The target is a dinitrogenase iron-molybdenum cofactor biosynthesis domain-containing protein: MRPTIVLLSPPQDHQRIAMRIQNAGIYTQGATSDRLDRGEYRFGVDTSEGVLRGFDKDELDEISHRFDGGFQAILLEYSGVRCIRGLLRAILQGASGLLDTNYGELVEYEEVLARFLREPLWDWRSTAAG

Our starting design is an 88-residue minibinder: GLEGKTEEELEKEILKEIIKLYKEAKKEVKNLGEKEREKELEKKVKERLKKIDKKYGEFFKYLEKKGEYYDLNFKTVKLHVFKLEEKQ

Structure prediction before any mutation:
Amino acid sequence: MRPTIVLLSPPQDHQRIAMRIQNAGIYTQGATSDRLDRGEYRFGVDTSEGVLRGFDKDELDEISHRFDGGFQAILLEYSGVRCIRGLLRAILQGASGLLDTNYGELVEYEEVLARFLREPLWDWRSTAAG
Amino acid sequence: GLEGKTEEELEKEILKEIIKLYKEAKKEVKNLGEKEREKELEKKVKERLKKIDKKYGEFFKYLEKKGEYYDLNFKTVKLHVFKLEEKQ
Repeated sequence: MRPTIVLLSPPQDHQRIAMRIQNAGIYTQGATSDRLDRGEYRFGVDTSEGVLRGFDKDELDEISHRFDGGFQAILLEYSGVRCIRGLLRAILQGASGLLDTNYGELVEYEEVLARFLREPLWDWRSTAAG
Repeated sequence: GLEGKTEEELEKEILKEIIKLYKEAKKEVKNLGEKEREKELEKKVKERLKKIDKKYGEFFKYLEKKGEYYDLNFKTVKLHVFKLEEKQ
């Protein structure tokens, strides 16, 4: 299946990011997930409350310590880090939350953006063992 | 090699196989305690996903050459299967 990440945000930032995604290209609603076409790249998008129901209790407990209030999730399907990097720069700027790489890292949005600048070849899939 | 199929057709075929193997593994662990169940499920699913990687390895290499990835990450698989089960 296509690789995924999860964006974990306070409700206010969640709504902001969801709207930014809808405006980041040609956005089409779908039965299983929505589709974003941005340039030559296709992304799967799920902004529903169902994303977090797929997390186990230990994962939710760990994440909850990082937020004062509740949090909501956006699941993004992508084809490669090079393509999703541009989308993340467009949608995460000035927002608060954590990117779950699905490879064992929870990274604050500010650090995600800073790490792209500092490490242009950073790919969370290739650093999973390290 | 699955000549005569589009990338979209292959992706759908692989997804169906992954869903099936996940559900089979879930049945095998259903009688374990909650923490033991998740740990054992991950182990069983990862082992079964090796067969998918082997069967479709040439397609995955083709995608990687195009700068695309078809990933067999357990967390990604779990989230997709869970989402599909909720819609059933």

Let's look at the site. A binder loop containing Y69, Y70 and D71 lies against the target's M1, P3, S79 and Y103. The binder's third helix then runs past the target's acidic E59 and D100, across T4 and on toward D46 and T32. Every structure and every effect on binding we'll see is computed rather than measured.

## Mutant 1

We begin with D71L+K75S+H80L, which is predicted to bind far less tightly than the starting design, our first parent sequence. In the parent, D71 hydrogen-bonds to target Y103, K75 forms salt bridges with target E59 and D100, and H80 hydrogen-bonds to target E77. The mutant cannot be placed reliably, so we can't say which change matters most.

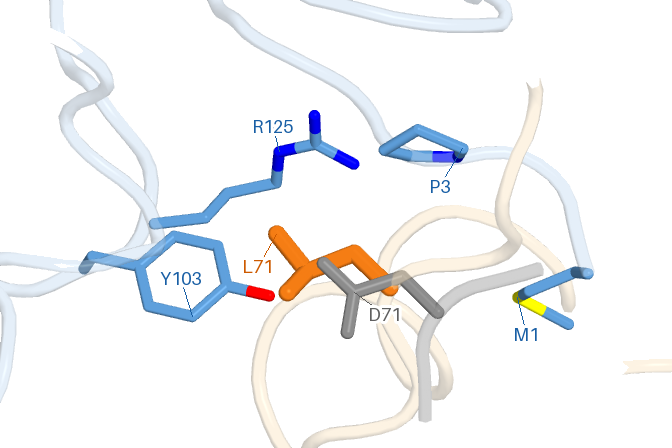
D71L laid onto the parent's pose, with the old side chain gray, the new one orange, and target M1, P3, Y103 and R125 blue. Each close-up shows one of several predicted models, with close polar atoms joined by dashes; the text goes by what most predictions agree on, which may be fewer bonds.

## Mutant 2

After L15A+Y69W, predicted affinity improves. Binder position 15 only grazes target M1 either way. At 69, tryptophan keeps the backbone hydrogen bond to target S79 and extends its packing to Y78 and V81. The larger ring plausibly covers this patch better, though the edits aren't tested separately. Both go forward.

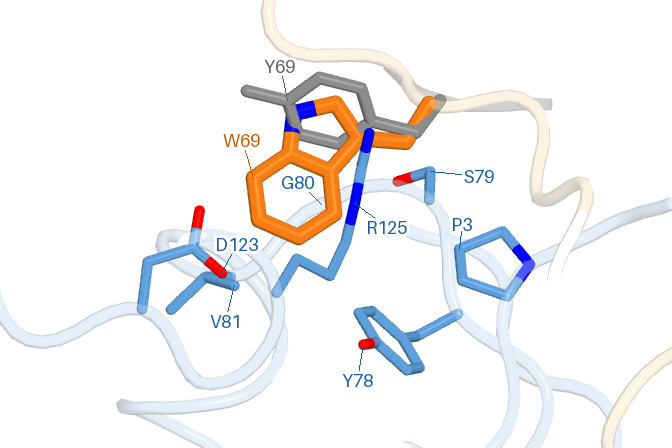
Y69W among target P3, Y78, S79, V81 and R125.

## Mutant 3

E38K+Y70N+K75D is expected to be highly detrimental to binding relative to the parent sequence. No dependable pose emerges. E38K could relieve repulsion from target D56, but Y70N removes a ring resting on target M1, and K75D puts an acid where lysine pairs with target E59 and D100.

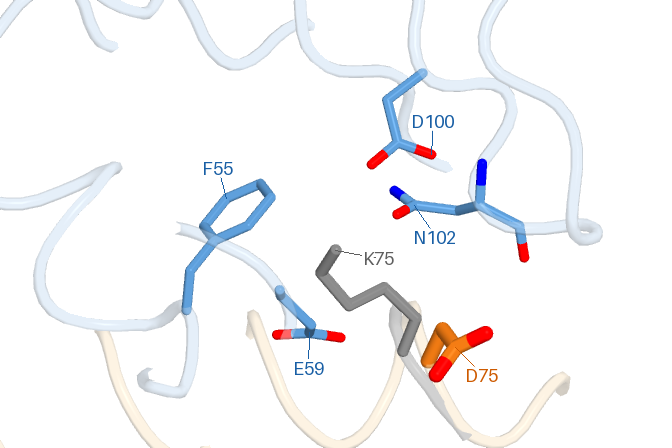
K75D beside target F55, E59, D100 and N102.

## Mutant 4

Next is I18V+E64F+K75D, which seems to hurt predicted binding badly. The parent's I18 touches target M1 and its E64 pairs with target R125; the mutant's contacts are uncertain. With K75D appearing again, we can suspect repulsion from the target's acids, although other edits accompany it both times.

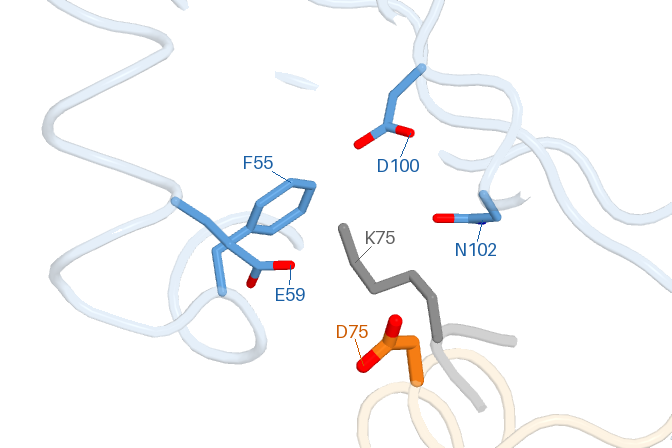
K75D with target E59 and D100, alongside F55 and N102.

## Mutant 5

The K78F+L79A variant is predicted to bind much less tightly than the parent sequence. Phenylalanine cannot replace K78's salt bridges to target D56 and E59, and alanine trims the side chain lying against target G54 and F55. Either could contribute, but we have no trustworthy pose to check.

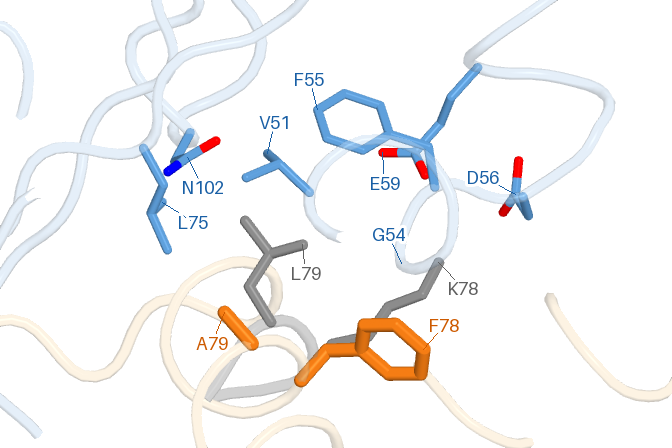
K78F+L79A laid onto the parent's pose, near target G54, F55, D56 and E59.

## Mutant 6

Computed affinity after T76Q+F82D+K83R is about unchanged. Q76 adds a hydrogen bond to the backbone of target T4, and R83 preserves the salt bridge to target D46. Meanwhile, D82 largely lets go of target R53 and G54, and binder K75 and K78 lose salt bridges. Gains and losses may cancel, and we keep the parent sequence.

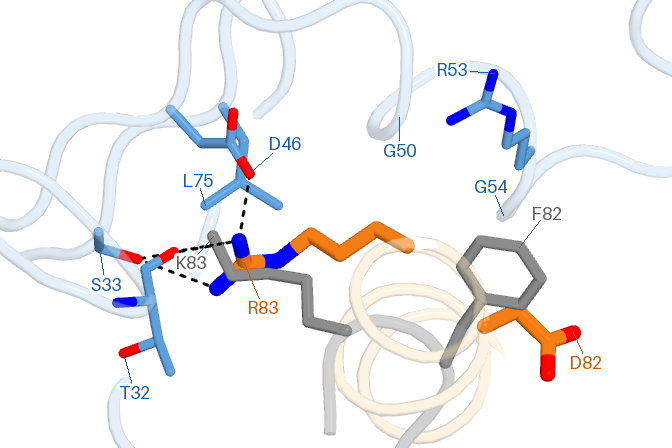
F82D+K83R near target S33, D46, R53, G54 and L75.

## Mutant 7

G1M+A15L+D71E is likely, by prediction, to be very detrimental to binding. Binder positions 1 and 15 have little contact with the target in the parent, whereas D71 sits against target M1, P3 and Y103. Glutamate keeps the charge but may be too long here. With three edits and no reliable placement, that remains a guess.

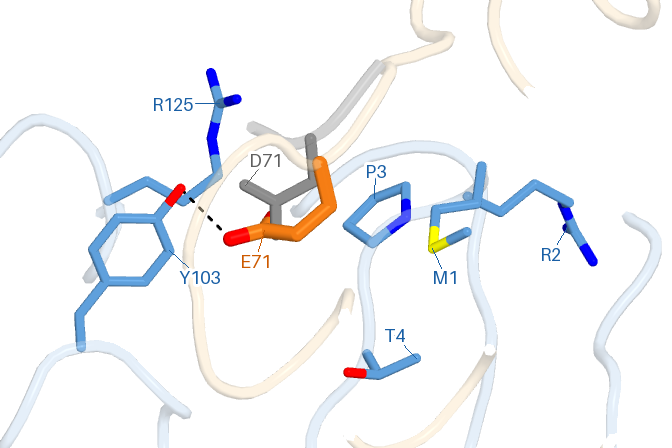
D71E among target M1, P3, Y103 and R125.

## Mutant 8

Now K16E+L79Q+F82S, which seems to help modelled binding. Where L79 lies on target G54 and F55, Q79 hydrogen-bonds to target T4 and N102 and touches L75. Neither E16 nor S82 makes lasting contact, and binder K78 and K83 lose salt bridges. Glutamine's amide may suit those polar neighbors, but we can't credit it alone. All three edits enter the parent sequence.

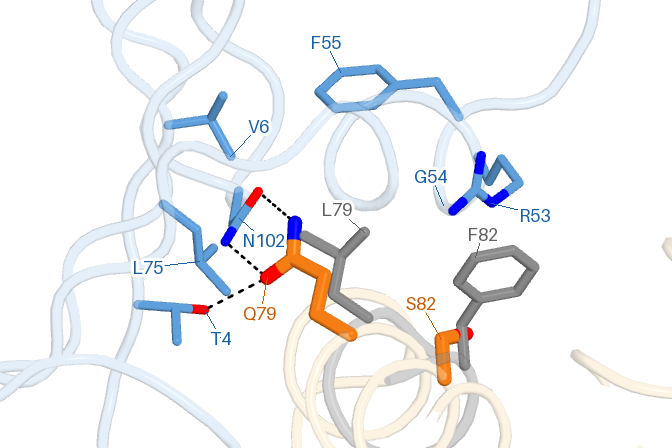
L79Q+F82S near target T4, R53, G54, L75 and N102.

## Mutant 9

Taken alone, H80Q is predicted to bind less tightly than the parent sequence. Histidine rests against target M1, T4 and E77 and hydrogen-bonds to the backbone of R2. Glutamine gains a hydrogen bond to target E77, but loses the packing there and the bond to R2. The flat ring appears to fit better than a flexible amide.

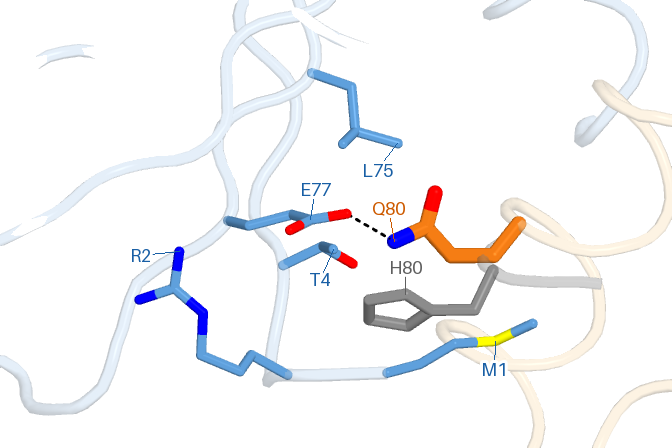
H80Q beside target M1, R2, T4 and E77.

## Mutant 10

After I18K+W69K+T76N, predicted affinity falls sharply. Lysines replace both the isoleucine touching target M1 and the tryptophan spread over target G80, V81 and R125, while T76N alters a partner of target T4. The new arrangement is unresolved, but lost hydrophobic packing and positive charge near target R125 are plausible costs.

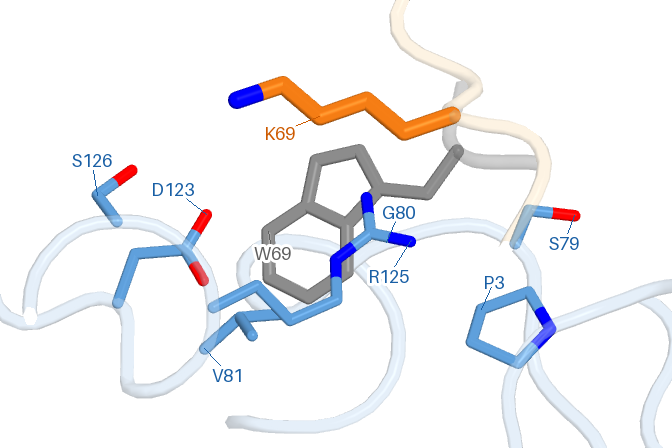
W69K among target P3, G80, V81 and R125.

## Mutant 11

W69H+D71Y is expected to be strongly detrimental to binding. H69 retains the backbone bond to target S79, but of tryptophan's broad packing, only that against target R125 survives. Y71 gives up aspartate's salt bridge to target R125 and the backbone bond to M1. Together they probably loosen the loop's hold.

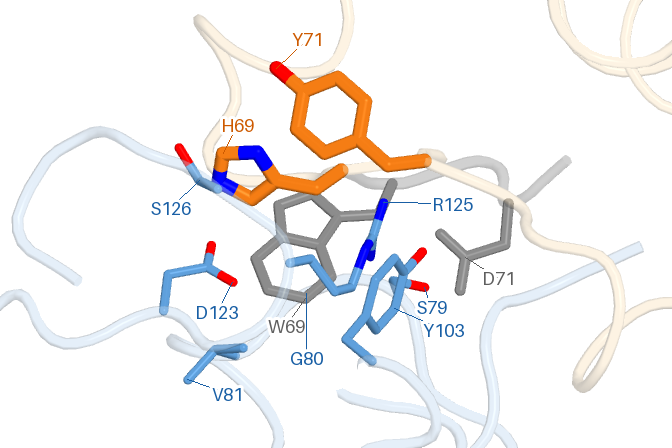
W69H+D71Y near target S79, V81, Y103 and R125.

## Mutant 12

Q79Y seems to help binding in the prediction. Tyrosine trades glutamine's hydrogen bonds to target T4 and N102 for one to D46, and lies against D46 and L75. Binder K83 also regains its salt bridge to target D46. A ring with a polar tip may suit this mix of greasy and acidic strand residues. We carry Q79Y forward.

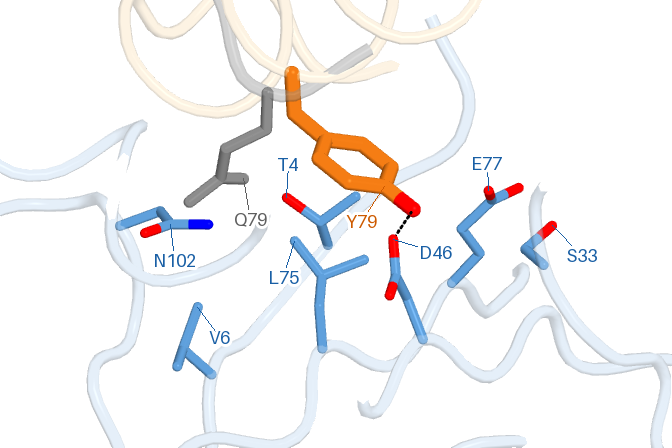
Q79Y among target T4, D46, L75 and N102.

## Mutant 13

On its own, E64P is predicted to bind far less tightly than the parent sequence. The salt bridge to target R125 disappears, and binder W69 loses its contacts with target Y78, S79 and G80. Proline lacks the backbone hydrogen a helix uses, so it may distort the second helix and shift the following loop.

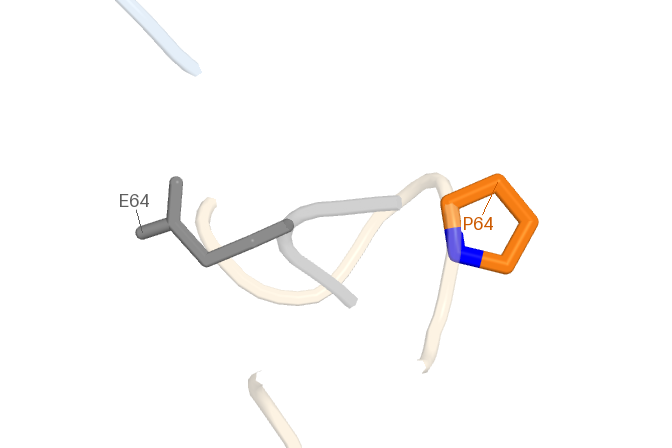
E64P, with the old binder laid onto the new pose and no target residue near enough to draw.

## Mutant 14

Predicted affinity after Y70W is essentially unchanged. Tryptophan loses tyrosine's hydrogen bond to the backbone of target M1 but still leans on that residue, and binder D71 picks up a salt bridge to target R125. So the hydrogen bond looks dispensable while a ring remains. The parent sequence stays.

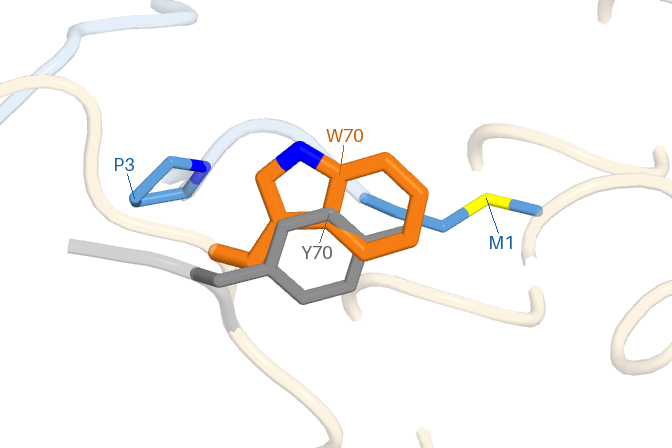
Y70W beside target M1 and P3.

## Mutant 15

Y70I is computed to be detrimental to binding relative to the parent sequence. Isoleucine only brushes target M1 and R125, keeping neither tyrosine's hydrogen bond nor its packing. Compare that with tryptophan: being hydrophobic seems insufficient without the reach of an aromatic ring.

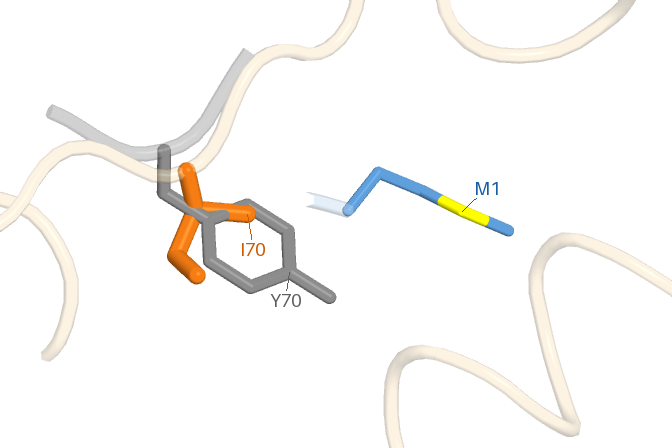
Y70I beside target M1.

## Mutant 16

E68F seems to hurt predicted binding. Glutamate hardly meets target S79, while phenylalanine settles against it, and no contact is lost elsewhere. The contacts don't explain this result, and we keep E68.

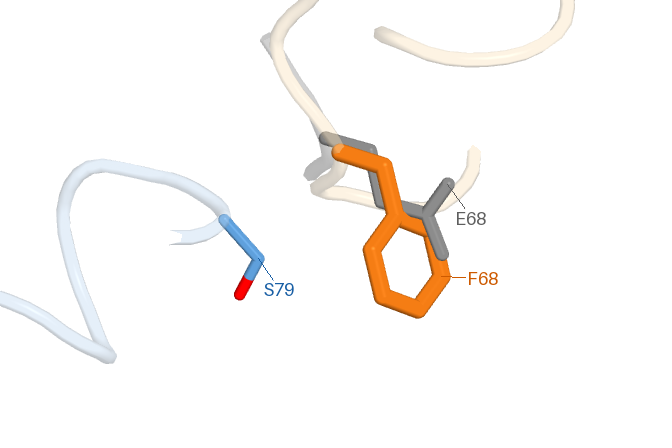
E68F beside target S79.

## The design and its interface

Our best design carries L15A+K16E+Y69W+L79Y+F82S and is predicted to bind far better than the start, with a confidently modelled interface: GLEGKTEEELEKEIAEEIIKLYKEAKKEVKNLGEKEREKELEKKVKERLKKIDKKYGEFFKYLEKKGEWYDLNFKTVKYHVSKLEEKQ

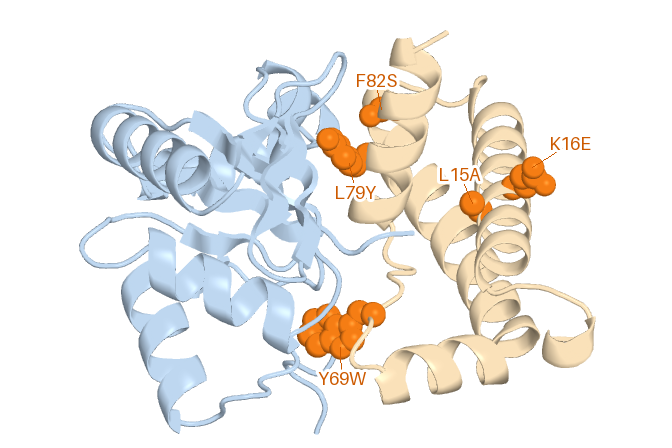
The final complex, with the target pale blue, the binder pale orange and side chains that differ from the start as orange spheres.

So what does this target want? In the binder's loop, the predictions favor tryptophan at 69 over target G80, V81 and R125, an aromatic ring at 70 against target M1, and aspartate at 71 beside target Y103. Just upstream, glutamate at 64 pairs with target R125.

Along the binder's third helix, they favor lysine at 75 facing target E59 and D100, a hydrogen-bonding side chain at 76 for target T4, tyrosine at 79 against target D46 and L75, histidine at 80 by target R2 and E77, and a positive charge at 83 near target D46. Single edits support the choices at 64, 70, 79 and 80; the rest we infer from combined edits and contacts.

The predictions argue against proline at binder position 64, phenylalanine at 68, isoleucine at 70 and glutamine at 80. More tentatively, they warn against shrinking the ring at 69, replacing the aspartate at 71, or putting an acid at 75, where the target is already negative.